The target is a small heat shock protein (SHSP) domain-containing protein from the flowering plant group Pentapetalae; the sequence here may cover just one domain.

Target: MKASKPQLRYPVSLLDSPVVDVGPPADWVKINVQRTKDCFEVYALVPGLLREEVRVQSDPVGRLVISGQPEQLDNPWGVSPFKKVVSLPSRIDPHQTSAVVTLHGQLFVRVPFEQAAIS

Starting minibinder, 92 residues: MKLSVNLFRKPYKFDGKDYPVLYARIKIDKGEILFSLTYDGDYPDVPVKDPKVSDKDFIKIVKYLRKHRKELFEKYKNLKENEEFDIEIDID

Here is the predicted structure of the unmutated complex.
């Protein structure tokens, strides 16, 4: 039995979520947002940063804050401190939100939707 | 499950202000999780994991740490930037 399927775990929609720099612009940090059935997925390039130099924060109204602080401010890569705010279009669950930083400077944030309100 | 936890401070400076963060680096078989103990009110930090740490382990560990975050922060908040401290936590 083969299970090879198209590699698009493809979200039904790509999102044009607003991304705003707080402070100096950080054009090298490219951010893409996708929506899947049960979460938002945020893909960010954070080159030259170690895991502990990247900080991700979220709140339930749908704001995701990605910031970075390189230890060496005069590094030859030209990476400087930055803060970006991503505005997601609906409420989320900050306590279920998780992030992964790879050695290649890829940040992936899985942002589950707000748990269905106990209605 | 027993967790090996390395506590350390990372200075975070932004917009002219210091935001020193007290981190817990959790080491398990598949890799590490980085969890902020400093935090906090309006914008909770999102914990970060190595790719090979399973979501199941990650969720379990983070849930425990969030439940006990204030206690752990109060106990270790005076750790200095050039210090680190290892503890063991049983989350079962």

The site includes the target's strand segments V54–D59 and S98–T102, a short helix carrying R51, E52 and E53, and the surface around S67 and Q69. The binder meets it with its strands, a helix and a loop spanning positions 43–51. None of these binders has been made or assayed: structures and binding effects alike are computed. Each step alters the parent sequence, meaning the best design so far.

## Step 1: Y12W

Y12, on the binder's first strand, hydrogen-bonds to target S67 and rests against Q69. With Y12W applied, predicted binding is greatly enhanced. The tryptophan covers target E53, V54, R55, S67, G68 and Q69, and its broader ring probably more than repays the lost hydrogen bond. The swap joins the parent sequence.

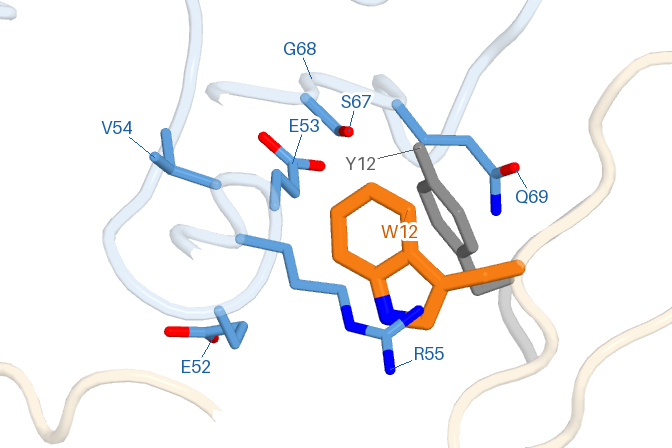
Y12W, with the old side chain gray, the new one orange, and target residues including R55, S67 and Q69 blue. Each close-up shows one of several predicted models, with close polar atoms joined by dashes; the text follows the consensus of the predictions, so the two can differ.

## Step 2: K10M and V21I

On the binder's strands, K10 lies against target E52, and V21 grazes target R55. Relative to the parent sequence, these swaps make the modelled interaction much weaker. M10 touches target E52 and E53, and I21 meets R55 more fully. Losing a positive charge beside the glutamates may outweigh the added packing, though neither swap is tested alone.

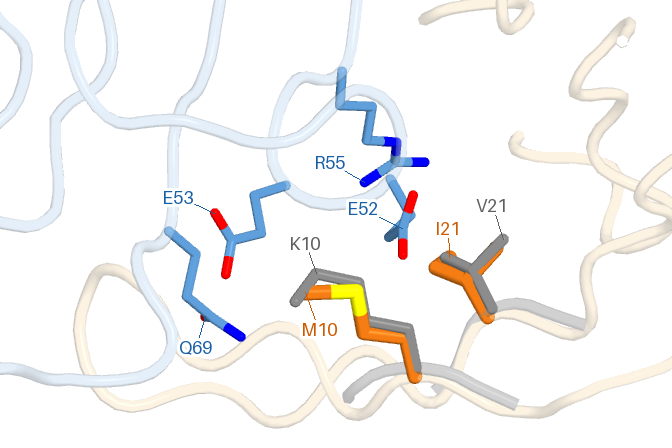
K10M and V21I beside target E52, E53 and R55.

## Step 3: D45A and V48L

In the binder's loop, D45 forms a salt bridge with target R55, while V48 nestles against target R51, A99, V100 and V101. All told, this variant is predicted to bind far more weakly. It cannot be placed reliably, so a lost charge pair and crowding by leucine are only possible explanations.

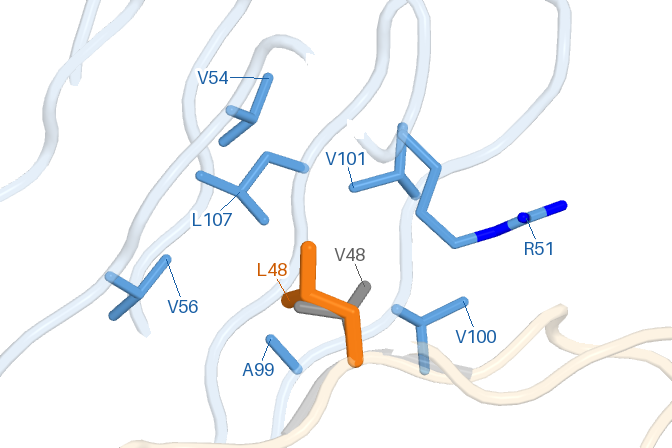
V48L laid onto the earlier design's pose, near target R51, A99 and V101.

## Step 4: K49W

Binder K49 makes backbone hydrogen bonds with target A99 and V101 and leans on V100. With K49W applied, binding is expected to fall sharply. No dependable bound arrangement emerges; the bulky ring may fit this loop position poorly.

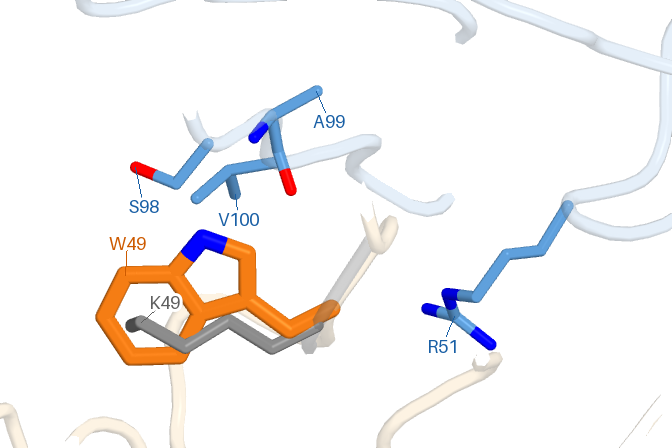
K49W near target S98, A99 and V100.

## Step 5: D45G

Binder D45, the salt-bridge partner of target R55, now changes alone. Relative to the parent sequence, D45G makes the computed interaction much weaker. Glycine only brushes target V56 and Q57. The missing salt bridge is a likely cause, perhaps along with a floppier loop.

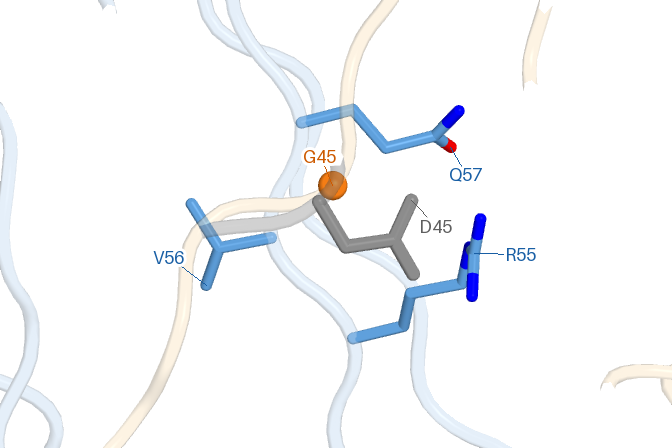
D45G beside target R55, V56 and Q57.

## Step 6: K49Q

This swap removes the charge from binder K49, which sits against target V100. All told, the K49Q variant is predicted to bind more weakly. Glutamine keeps that contact and the backbone bonds to target A99 and V101, so its contacts do not explain the decline.

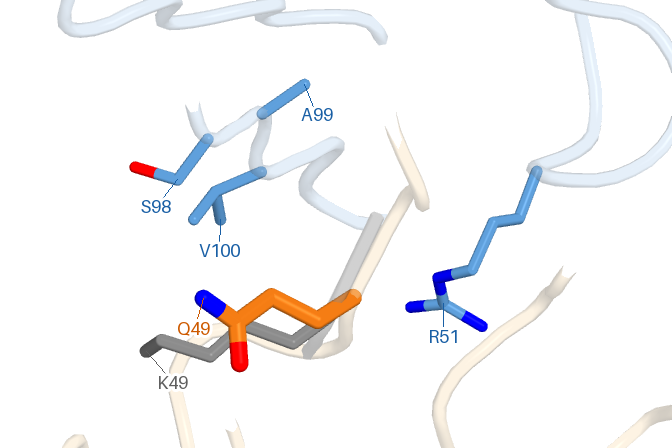
K49Q near target R51, A99 and V100.

## Step 7: D45E and F58N

Binder D45 pairs with target R55, and F58, on the binder's helix, touches target S98. With both swaps applied, predicted binding is enhanced. E45 keeps the salt bridge and hydrogen-bonds to target Q57. N58 hardly reaches target S98, which instead gains a hydrogen bond from binder D55. Glutamate's longer reach may help, but the credit cannot be divided. Both swaps carry forward.

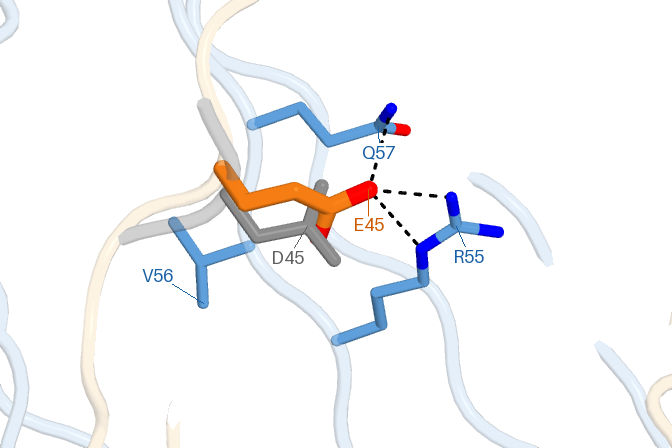
D45E beside target R55 and Q57.

## Step 8: D55N

D55, on the binder's helix, hydrogen-bonds to target S98. Relative to the parent sequence, D55N makes the modelled interaction weaker. Asparagine only skims that serine, plausibly because a neutral amide accepts hydrogen bonds less strongly than a carboxylate.

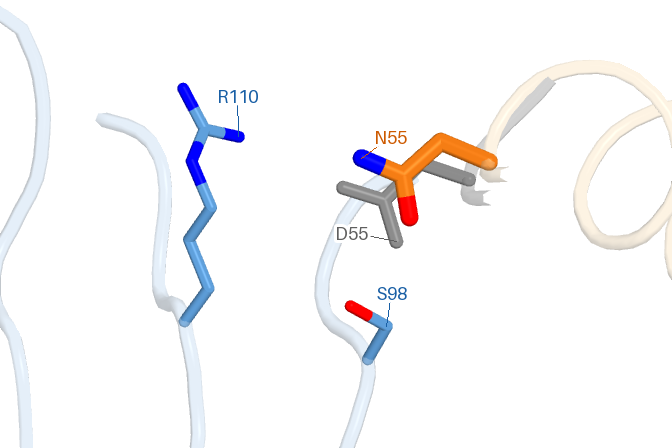
D55N near target S98 and R110.

## Step 9: F14L

F14, on the binder's first strand, lies against target F82 and K83. All told, the F14L variant is expected to bind about as well, and the parent sequence stays. Leucine has no consistent target contact, suggesting that the ring contributes little.

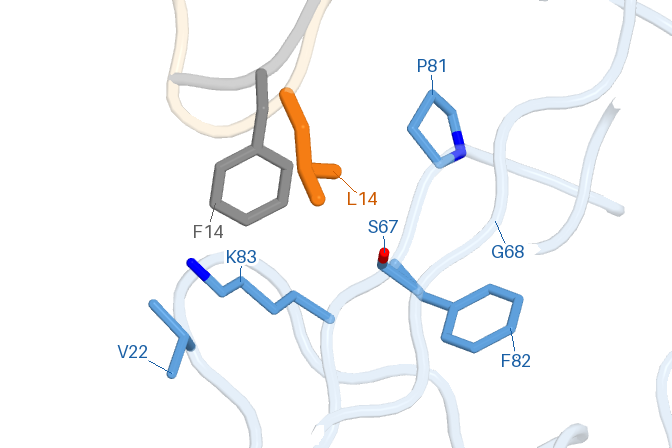
F14L near target V22, F82 and K83.

## Step 10: E45Y and V48E

Binder E45 engages target R55 and Q57, while V48 sits against target R51 and A99–V101. With these swaps applied, predicted binding is greatly reduced, and the binder's placement becomes uncertain. Tyrosine cannot form the salt bridge, and glutamate brings charge to a largely nonpolar patch; either could be responsible.

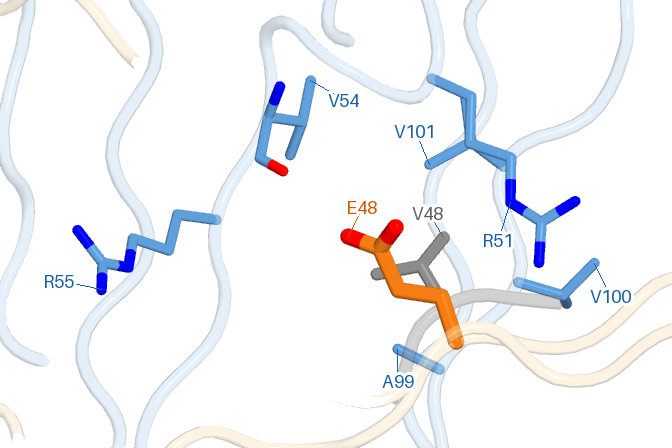
V48E among target R51, V54, A99 and V101.

## Step 11: K49Y and R66N

Binder K49 now bonds to the backbone of target A99, and the binder's helix residue R66 rests on target H95. Relative to the parent sequence, the pair makes the computed interaction much weaker. Without a trustworthy structure the cause is unclear, although the result echoes the earlier aromatic swap at position 49.

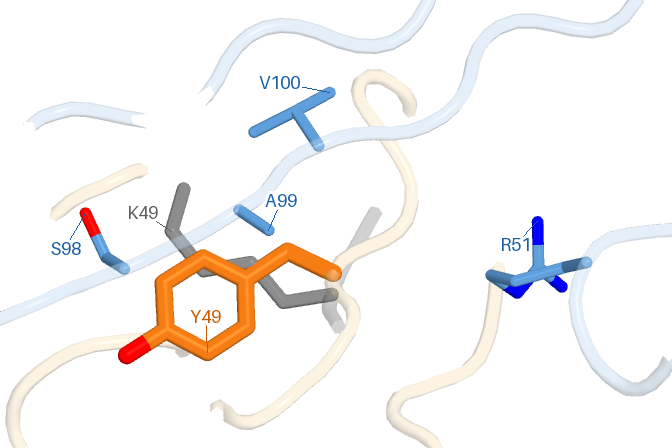
K49Y near target S98, A99 and V100.

## Step 12: V46T

V46, in the binder's loop, pairs backbones with target V56 and also touches Q57, T97 and S98. All told, the V46T variant is predicted to bind more strongly. Threonine keeps the pairing and trades contact with target Q57 for A99. Nearby, binder K49 regains a backbone bond to target V101 and binder P51 reaches target T102, although some other loop contacts disappear. A polar side chain of similar shape may let the loop settle better. T46 enters the parent sequence.

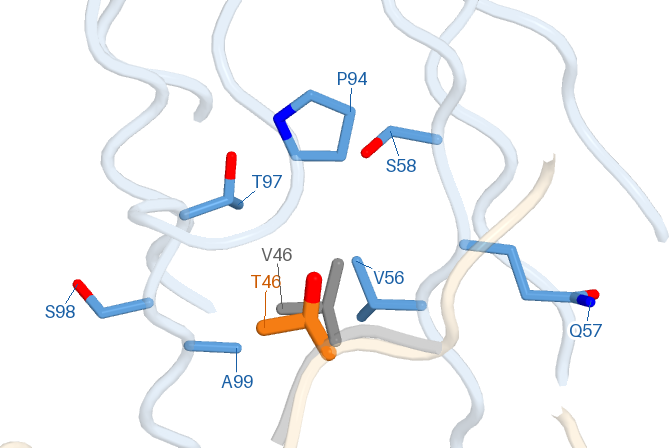
V46T among target V56, T97, S98 and A99.

## Step 13: L34N and K49Y

L34, on the binder's third strand, presses against target R51 and E52, while K49 runs alongside target A99–V101. With both swaps applied, modelled binding is greatly reduced. Both positions keep their partners, so their contacts explain little. A polar residue at 34, a ring at 49, or contacts lost along the binder's first strand could each contribute.

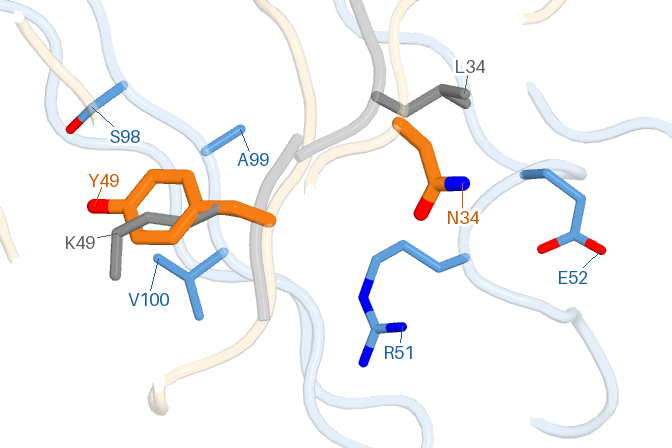
K49Y and L34N near target R51, E52, A99 and V100.

## Step 14: W12D and K49R

Binder W12 covers target E53–R55 and S67–Q69, and K49 bonds to target A99 and V101. Relative to the parent sequence, these swaps make the predicted interaction much weaker. The binder shifts: D12 just grazes target Q106, and R49 meets target G48, L50 and W77. Losing the large ring plausibly removes an anchor, though the arginine may share the blame.

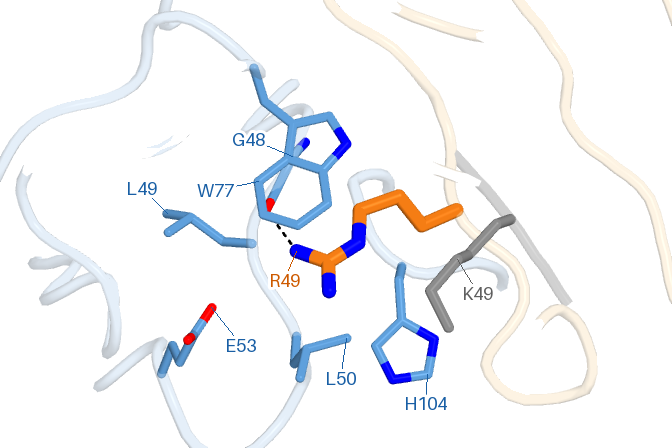
K49R, with the old binder laid onto the new pose, near target G48, L50 and W77.

## Step 15: L34A

Binder L34, against target R51 and E52, now changes alone. All told, the L34A variant is expected to bind far more weakly. Alanine still touches both, but probably covers less of the hydrocarbon stems of these charged side chains. Asparagine likewise offers less nonpolar surface than leucine.

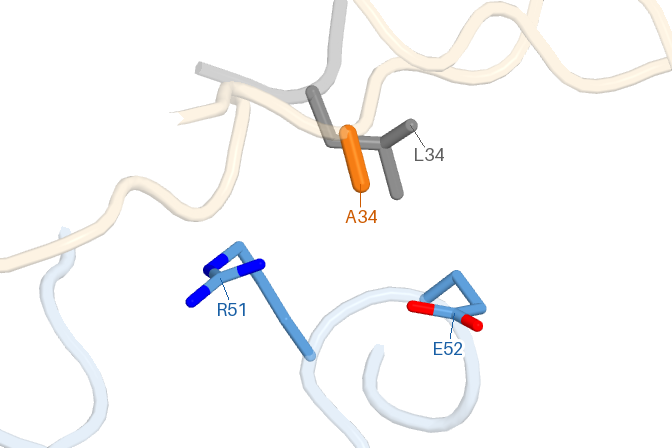
L34A beside target R51 and E52.

## Step 16: P44I and R66T

Binder P44 pairs backbones with target S58 and touches P94 and H95; binder R66 hydrogen-bonds to the backbone of target H95. With these swaps applied, computed binding drops steeply. I44 retains proline's contacts, but T66 scarcely reaches the histidine. The loss may reflect threonine's short reach, a less rigid loop, or both.

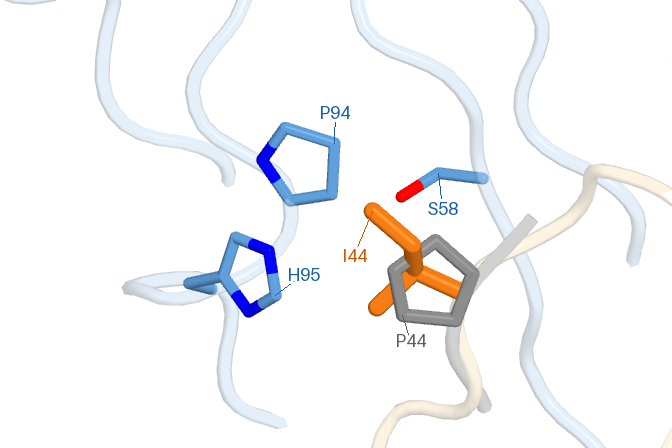
P44I beside target S58, P94 and H95.

## Step 17: Y43L

Y43, in the binder's loop, lies along target Q57, S58 and D59. Relative to the parent sequence, Y43L makes the predicted interaction neither appreciably stronger nor weaker. Leucine touches the same residues and adds a hydrogen bond from its backbone to target Q57, so the ring seems dispensable. The parent sequence keeps Y43.

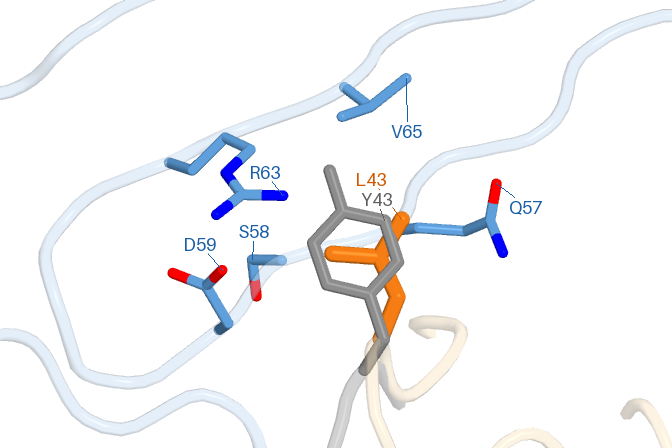
Y43L beside target Q57, S58 and D59.

## The resulting design

The best design carries Y12W, D45E, V46T and F58N. It is predicted to bind far more strongly than the start, with a confidently modelled interface.

Final sequence: MKLSVNLFRKPWKFDGKDYPVLYARIKIDKGEILFSLTYDGDYPETPVKDPKVSDKDNIKIVKYLRKHRKELFEKYKNLKENEEFDIEIDID

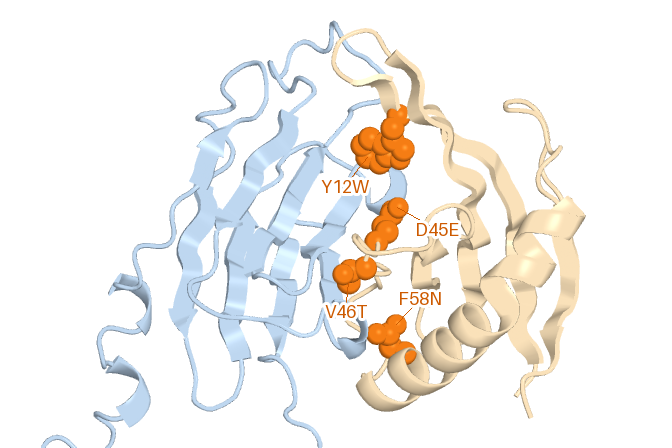
The final complex, with the target pale blue, the binder pale orange, and side chains that differ from the start as orange spheres.

## What this target wants

On the binder's strands, the predictions favor a broad aromatic ring at 12, spanning target E53–R55 and S67–Q69, and leucine's nonpolar bulk at 34, against target R51 and E52. In the loop, which pairs with the target's backbone, they favor an acid at 45 facing target R55, threonine at 46 and lysine at 49. On the helix, aspartate is preferred to asparagine at 55.

Evidence for keeping binder K10, V21, P44, V48 and R66 is less direct, since each changes only in combination, as does position 58. Positions 14 and 43 accept leucine with little predicted effect. The computed results argue against shrinking position 34, removing the acid at 45, or placing an aromatic ring or neutral amide at 49.